Scientist: The target is a bacterial GTP-binding protein: MTELDDESAAELLESIGQSERGLDALARAGFHTLKLQTFLTAGPKEARAWTIHQGDTAPKAAGVIHSDFEKGFIKAEIVSYDDLVAAGSMAAAKAAGKVRIEGKDYVMADGDVVEFRFNV

The starting minibinder is: GELSAGSISVEFVRRAFRRRAGYRLAEVFPEIRRMAEGFSDKEREEFYEQFFRRFARVLGIPDEKRYRKMRKIFKSILNR

A model of the two together, with the target as the first chain:
């Protein structure tokens, strides 16, 4: 029910005297100060952005989705947002060699688009 | 079996990425409050003040009038 409302966000923007890309600037400053970052998951029906801490590994990131996914982590299939958009599809990104398979020691990067594989 | 072209998934990713500014900002204030769980009222106010100083430095607020106004709004949001 409660979330930062648009009036409060607009008021913050006006108070700093910068109105360009202001929401992004505020979010960037907040995430930087909190040492937070984002990864994305995508499926056939939706994509979601997930919040993690800088330095979190792939199993930790999977655990944000569901705790069982951290314990059952096998590997992560990852592509950067920019590479995925440029390729036009996951299949095209794979064909272009832009999709990586990463293990449990991989440190997540901001903007990673990820598909996790788990033990059944 | 693959989705044709996979363009539906990319479009959903693009949409989520473009909207992430709103998602990320909506995560900021709850996370600040979460970090202050268990603090006394005095400790919480000190933490919010120190956080705001770092936050304002990252933003590069140009003058004292804007700084004080933003500080007031920032703390108002946190104290809801």
């Amino acid at each position: 029910m409660t979330e930062l409302d648009d009036e409060s966000a607009a008021e913050l923007l006006e108070s700093i005297g910068q109105s360009e890309r202001g929401l992004d600037a505020l979010a960037r400053a907040g995430f930087h100060t909190l040492k937070l970052q984002t990864f994305l998951t995508a499926g056939p029906k939706e994509a979601r952005a997930w919040t993690i801490h800088q330095g979190d590994t792939a199993p930790k990131a999977a655990g944000v989705i569901h705790s069982d996914f951290e314990k059952g982590f096998i590997k992560a299939e990852i592509v950067s947002y920019d590479d995925l958009v440029a390729a036009g599809s996951m299949a095209a990104a794979k064909a272009a060699g832009k999709v990586r398979i990463e293990g449990k020691d991989y440190v997540m990067a901001d903007g990673d688009v990820v598909e996790f594989r788990f033990n059944v | 079996g693959e989705l044709s072209a996979g363009s539906i998934s990319v479009e959903f990713v693009r949409r989520a990425f473009r909207r992430r500014a709103g998602y990320r900002l909506a995560e900021v204030f709850p996370e600040i409050r979460r970090m202050a769980e268990g603090f006394s009222d005095k400790e919480r106010e000190e933490f919010y003040e120190q956080f705001f100083r770092r936050f304002a430095r990252v933003l590069g607020i140009p003058d004292e009038k804007r700084y004080r106004k933003m500080r007031k709004i920032f703390k108002s949001i946190l104290n809801r």

Colleague: All structures and binding effects here are computed, not measured.

Scientist: What does mutating binder glycine 22 to methionine do? This first-helix glycine has no stable target contact.

Colleague: It is predicted to be very helpful, and the mutant becomes the baseline. Met22 rests against target Leu23, probably adding hydrophobic burial, while binder Tyr23 gains contact with target Ala49 and hydrogen bonds to Thr51.

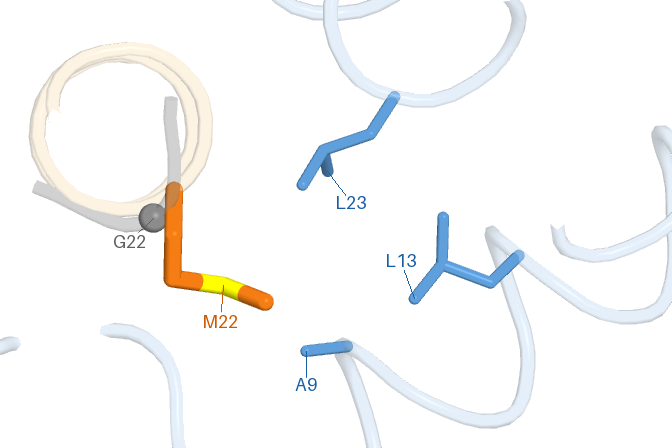
Glycine 22 to methionine, with the old residue gray, the new orange, and target Ala9, Leu13 and Leu23 blue. Only one of the repeated predictions is pictured each time, with dashes for its possible hydrogen bonds; the discussion ignores those that don't recur across predictions.

Scientist: And serine 9 to valine with phenylalanine 17 to histidine? The loop serine grazes target Ala42 and Gly43; the phenylalanine meets target Leu40 and Tyr81.

Colleague: The pair is predicted to be harmful. His17 keeps both partners and Val9 stays peripheral, but binder Tyr23 and Met70 lose contacts. Neither mutation can be singled out.

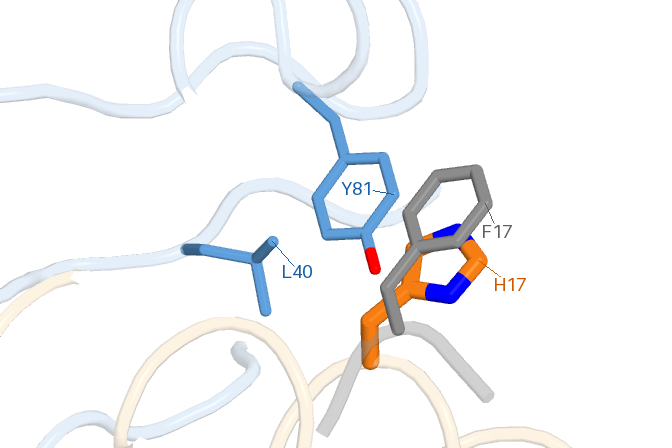
Phenylalanine 17 to histidine, beside target Leu40 and Tyr81.

Scientist: What about leucine 3 to alanine and phenylalanine 51 to tyrosine? The leucine touches target Phe118 and Val120, the phenylalanine target Thr33 and Leu34.

Colleague: Together they are predicted to be harmful. Tyr51 adds a hydrogen bond to target Gly30, but Ala3 loses the leucine's packing and backbone hydrogen bond to target Phe118, which may outweigh it.

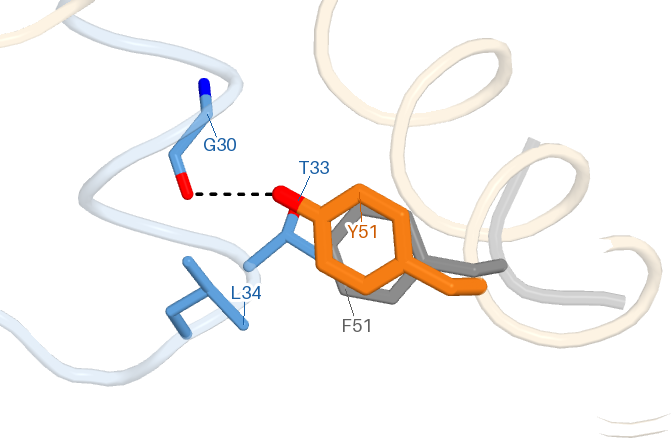
Phenylalanine 51 to tyrosine, near target Gly30, Thr33 and Leu34.

Scientist: In the third helix, how does methionine 70 to phenylalanine fare? The methionine lies against target Ser15, Ile16 and Leu26.

Colleague: It is predicted to be harmful. The ring also reaches target Leu12, but binder Val58 and Leu59 lose contacts, so its rigid bulk may displace the second helix.

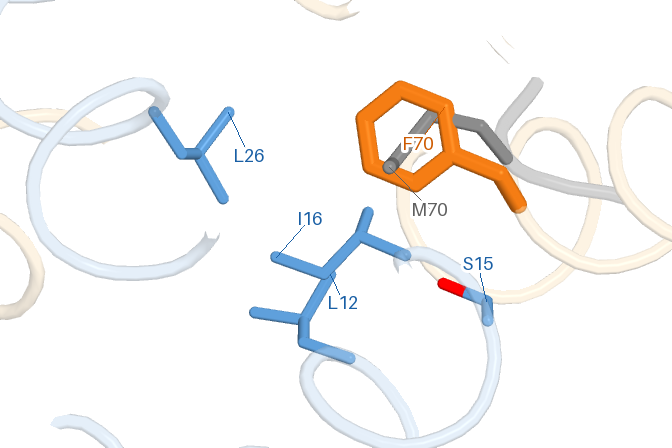
Methionine 70 to phenylalanine, among target Leu12, Ser15, Ile16 and Leu26.

Scientist: Take leucine 3 to lysine, serine 4 to leucine, lysine 69 to alanine and isoleucine 77 to glutamine. Their respective target partners are Phe118 and Val120; Arg117; Ser15; and Leu4, Ser8 and Leu12.

Colleague: That set is predicted to be very harmful. Contacts dwindle at every mutated position, with Gln77 keeping only target Leu4. Putting polar groups against hydrophobic patches plausibly contributes.

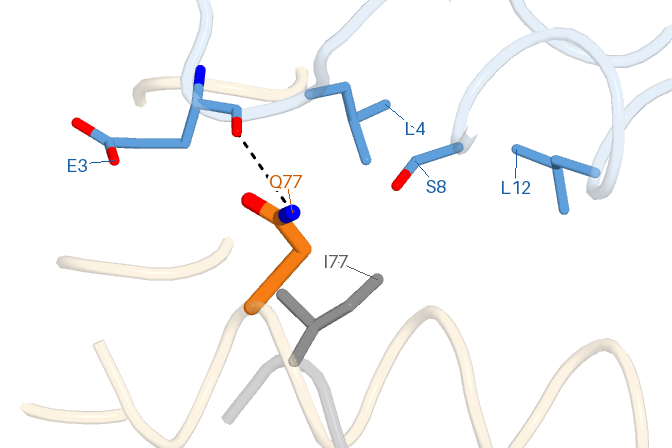
Isoleucine 77 to glutamine, near target Leu4, Ser8 and Leu12.

Scientist: What of phenylalanine 12 to arginine, arginine 19 to alanine, alanine 21 to proline and arginine 24 to glutamine? Phe12 covers target Pro44 through Ala47, Arg19 is free, and Ala21 meets target Leu23 and Asp24. Arg24 engages target Ala27, Phe31, Thr38 and Asp110.

Colleague: The combination is predicted to be helpful and joins the baseline. Arg12 hydrogen-bonds to the backbone of target Lys45, Ala19 stays free, Pro21 keeps its partners, and Gln24 retains target Phe31 and Thr38. Proline might stiffen the backbone usefully, but the credit cannot be divided.

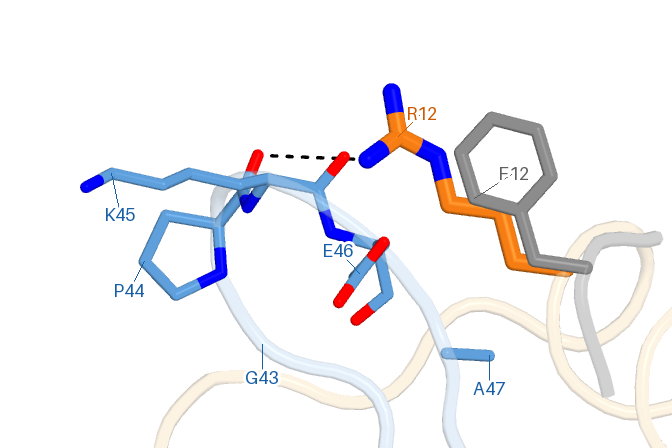
Phenylalanine 12 to arginine, beside target Gly43 through Ala47.

Scientist: And proline 21 to arginine with valine 28 to alanine? The proline touches target Leu23 and Asp24, the valine target Gly30, Phe31 and Leu34.

Colleague: This is predicted to be very harmful. No reliable bound arrangement emerges, so lost central packing is only a guess at the cause.

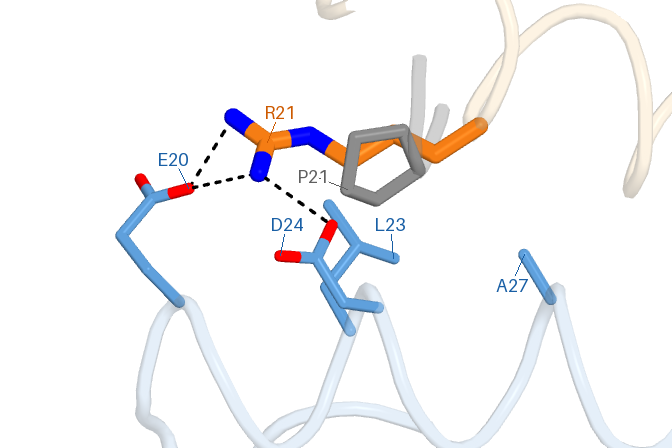
Proline 21 to arginine, with target Leu23 and Asp24.

Scientist: How about alanine 5 to proline and valine 13 to leucine? Only the valine has steady contacts, with target Tyr81, Leu84 and Val113.

Colleague: They are predicted to be harmless, leaving the baseline unchanged. Pro5 stays free, and Leu13 trades target Val113 for Val85, apparently an even hydrophobic exchange.

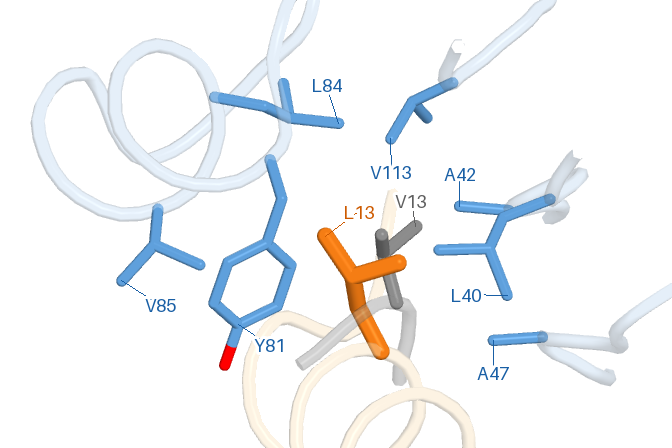
Valine 13 to leucine, among target Tyr81, Leu84, Val85 and Val113.

Scientist: Consider isoleucine 8 to serine, serine 9 to phenylalanine, arginine 12 to lysine and methionine 70 to phenylalanine. Ile8 touches target Ala42 and Met90, Ser9 nothing steadily, Arg12 target Lys45, and Met70 target Ser15 and Ile16.

Colleague: These are predicted to be harmful. Phe9 takes over the partners Ser8 loses, Lys12 bonds to target Gly43 and Pro44, and Phe70 swaps target Ser15 for Leu12. Phe70 is a suspect, given its effect alone.

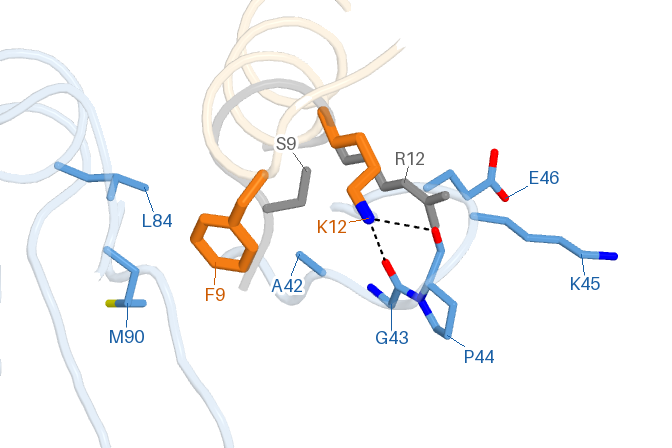
Arginine 12 to lysine and serine 9 to phenylalanine, near target Ala42 through Glu46, Leu84 and Met90.

Scientist: What happens with alanine 5 to phenylalanine and phenylalanine 55 to tyrosine? The alanine is free; the second-helix phenylalanine sits against target Leu26, Ala29 and Gly30.

Colleague: That pairing is predicted to be very harmful, although Phe5 finds partners including target Met90 and Tyr55 hydrogen-bonds to target Leu26. Those gains don't explain it; perhaps the hydroxyl is costly to bury in a snug, nonpolar site.

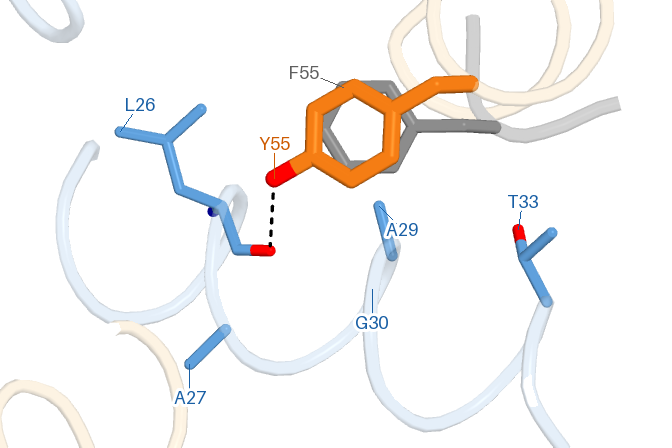
Phenylalanine 55 to tyrosine, against target Leu26, Ala29 and Gly30.

Scientist: And valine 58 to arginine, leucine 59 to phenylalanine, lysine 69 to histidine and isoleucine 73 to valine? Their respective target partners are Ala29 and His32; Ala25, Leu26 and Ala29; Ser15; and Glu11 and Leu12.

Colleague: Collectively they are predicted to be harmful. Those partners remain, Arg58 hydrogen-bonds to target His32, and Phe59 reaches target Ile16, so the contacts offer no explanation.

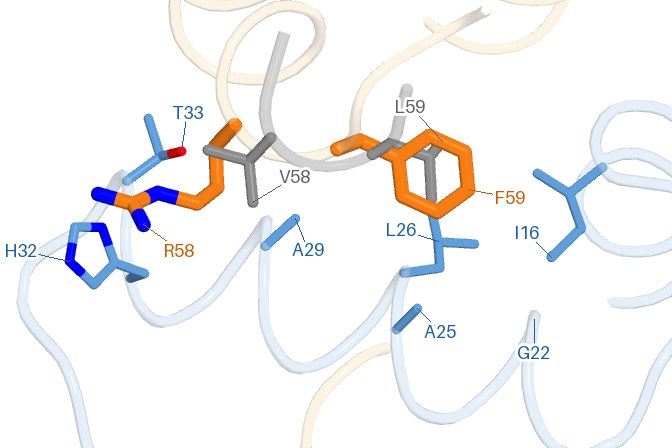
Leucine 59 to phenylalanine and valine 58 to arginine, near target Ile16, Ala29 and His32.

Scientist: What does phenylalanine 17 to histidine do alone, where the ring meets target Leu40 and Tyr81?

Colleague: It is predicted to be harmless, and is not carried forward. Histidine keeps both contacts, so either ring seems adequate. That casts suspicion on binder Val9 in the earlier pair, although the baseline differs.

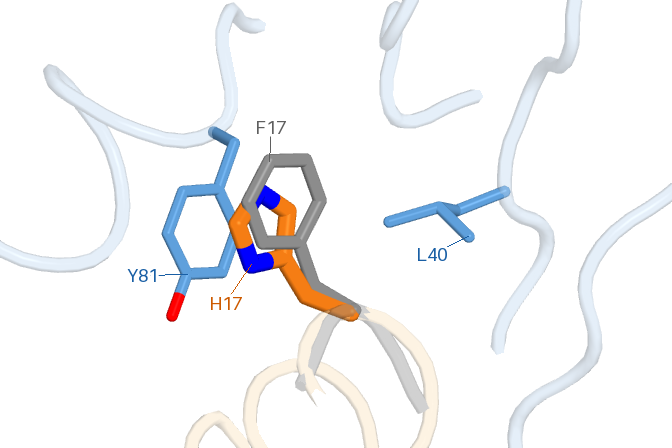
Phenylalanine 17 to histidine, with target Leu40 and Tyr81.

Scientist: And phenylalanine 55 to methionine, at the contact with target Leu26, Ala29 and Gly30?

Colleague: The swap is predicted to be harmful. Met55 loses target Leu26, suggesting that a flexible chain fills this site less well than a flat ring.

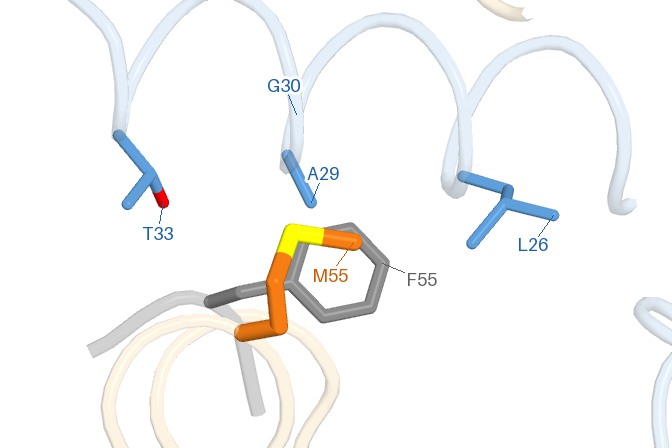
Phenylalanine 55 to methionine, beside target Leu26, Ala29 and Gly30.

Scientist: What about leucine 3 to valine? In this baseline the leucine only brushes target Arg117.

Colleague: Valine is predicted to be harmful. It makes the same glancing contact, while packing elsewhere is both gained and lost, leaving the cause unclear.

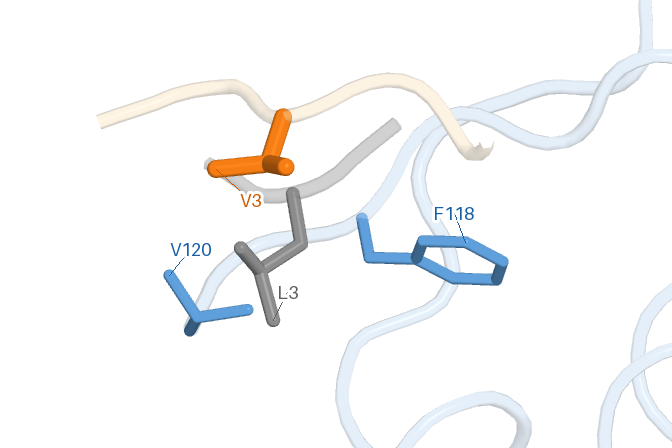
Leucine 3 to valine, with target Phe118 and Val120.

Scientist: How does glutamate 31 to proline turn out? The glutamate touches target Leu34 and Leu36 and hydrogen-bonds to target His53.

Colleague: It is predicted to be very harmful. Pro31 keeps none of those contacts and, lacking a backbone amide hydrogen, may also distort this part of the first helix.

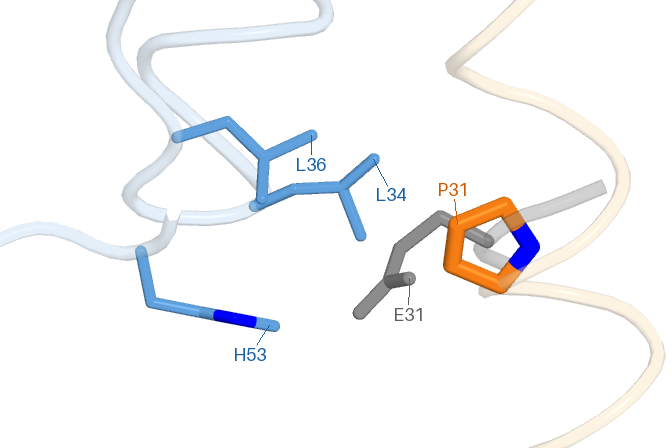
Glutamate 31 to proline, near target Leu34, Leu36 and His53.

Scientist: And arginine 20 to leucine with alanine 26 to arginine? The old arginine has no lasting partner, and the alanine skims target Thr2 through Leu4.

Colleague: These are predicted to be helpful, and both enter the baseline. Arg26 forms a salt bridge with target Asp6, while Leu20 grazes target Thr38, Leu40 and Ala49. Complementing the target's acidic N-terminal stretch is a plausible reason, though neither mutation is isolated.

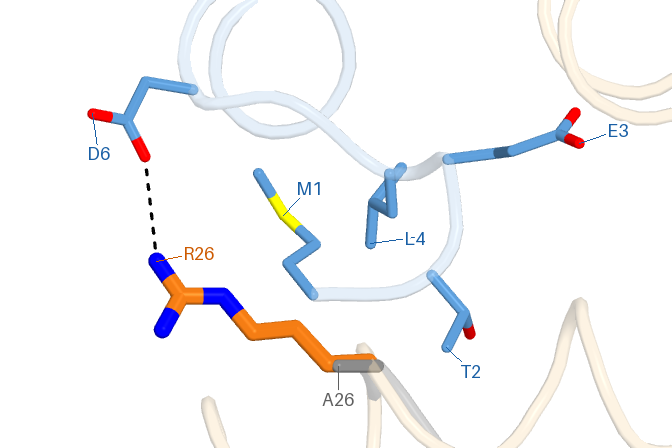
Alanine 26 to arginine, near target Glu3, Leu4 and Asp6.

Scientist: What about reverting glutamine 24 to arginine? The glutamine touches target Phe31 and hydrogen-bonds to target Thr38.

Colleague: The reversion is predicted to be harmless, and glutamine stays. Arginine keeps both contacts and forms a salt bridge with target Asp110, but repulsion from target Arg28 may cancel the gain.

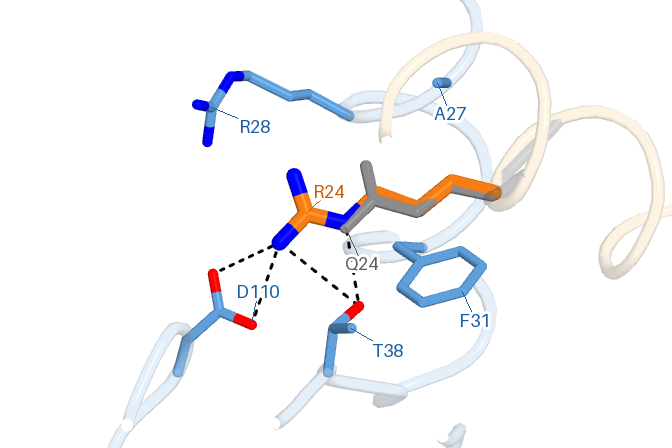
Glutamine 24 to arginine, among target Arg28, Phe31, Thr38 and Asp110.

Scientist: And arginine 80 to proline? The arginine pairs with target Asp5 and hydrogen-bonds to target Ser8.

Colleague: Proline here is predicted to be harmful. Both interactions vanish, the likely cost of removing a charged hydrogen-bond donor.

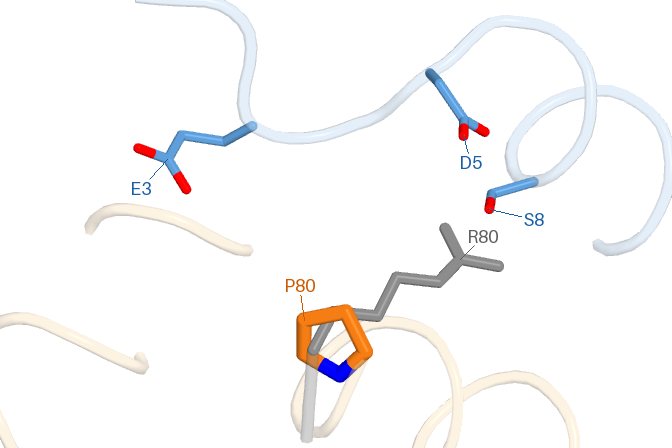
Arginine 80 to proline, near target Glu3, Asp5 and Ser8.

Scientist: How about tyrosine 23 to phenylalanine with methionine 70 to phenylalanine? The tyrosine lies against target Ala49 and Trp50, hydrogen-bonding to Ala49 and Thr51. The methionine meets target Ser15, Ile16 and Leu26.

Colleague: The two are predicted to be harmful. Phe23 keeps the packing without the hydrogen bonds, and Phe70 trades target Ser15 for Leu12. The missing hydroxyl may matter, but Phe70 alone could account for the decline.

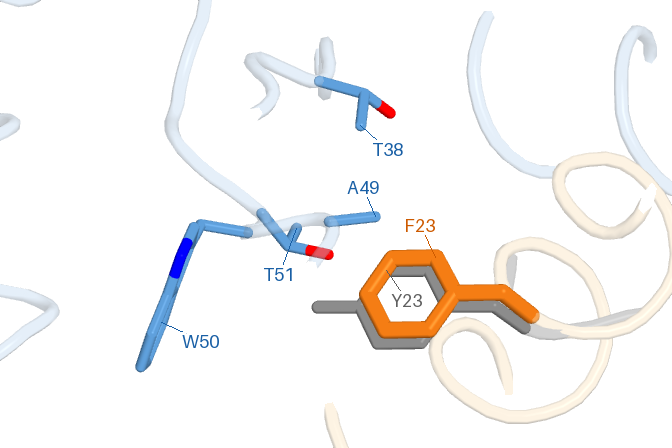
Tyrosine 23 to phenylalanine, beside target Ala49, Trp50 and Thr51.

Scientist: Which design is best overall?

Colleague: The baseline carrying Arg12, Ala19, Leu20, Pro21, Met22, Gln24 and Arg26, predicted to be far better than the start: GELSAGSISVERVRRAFRALPMYQLREVFPEIRRMAEGFSDKEREEFYEQFFRRFARVLGIPDEKRYRKMRKIFKSILNR

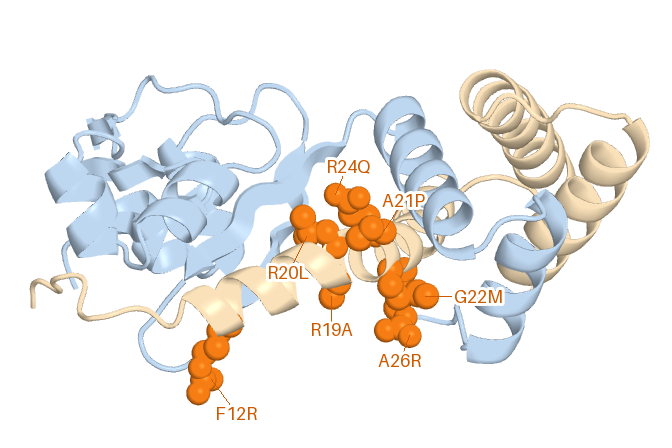
The final complex, with the target pale blue, the binder pale orange and side chains differing from the start as orange spheres.

Scientist: So what does this target want from a binder?

Colleague: The predictions favor close hydrophobic packing along the target's helices from Leu12 to Leu34. On the binder, methionine at 22 is the clearest gain, phenylalanine at 55 beats methionine, and methionine at 70 beats phenylalanine. Val28, Phe51 and Ile77 also seem worth keeping, though that evidence comes from combined mutations. Position 3 prefers leucine, while 13 tolerates leucine and 17 histidine.

Around that core, they favor binder Arg26 and Arg80 facing target Asp6 and Asp5, Glu31 reaching target His53, and possibly Tyr23 bonding to target Thr51. They argue against proline at 31 or 80, and probably against polar groups at 55 or 77. Extra contacts alone do not ensure better predicted binding.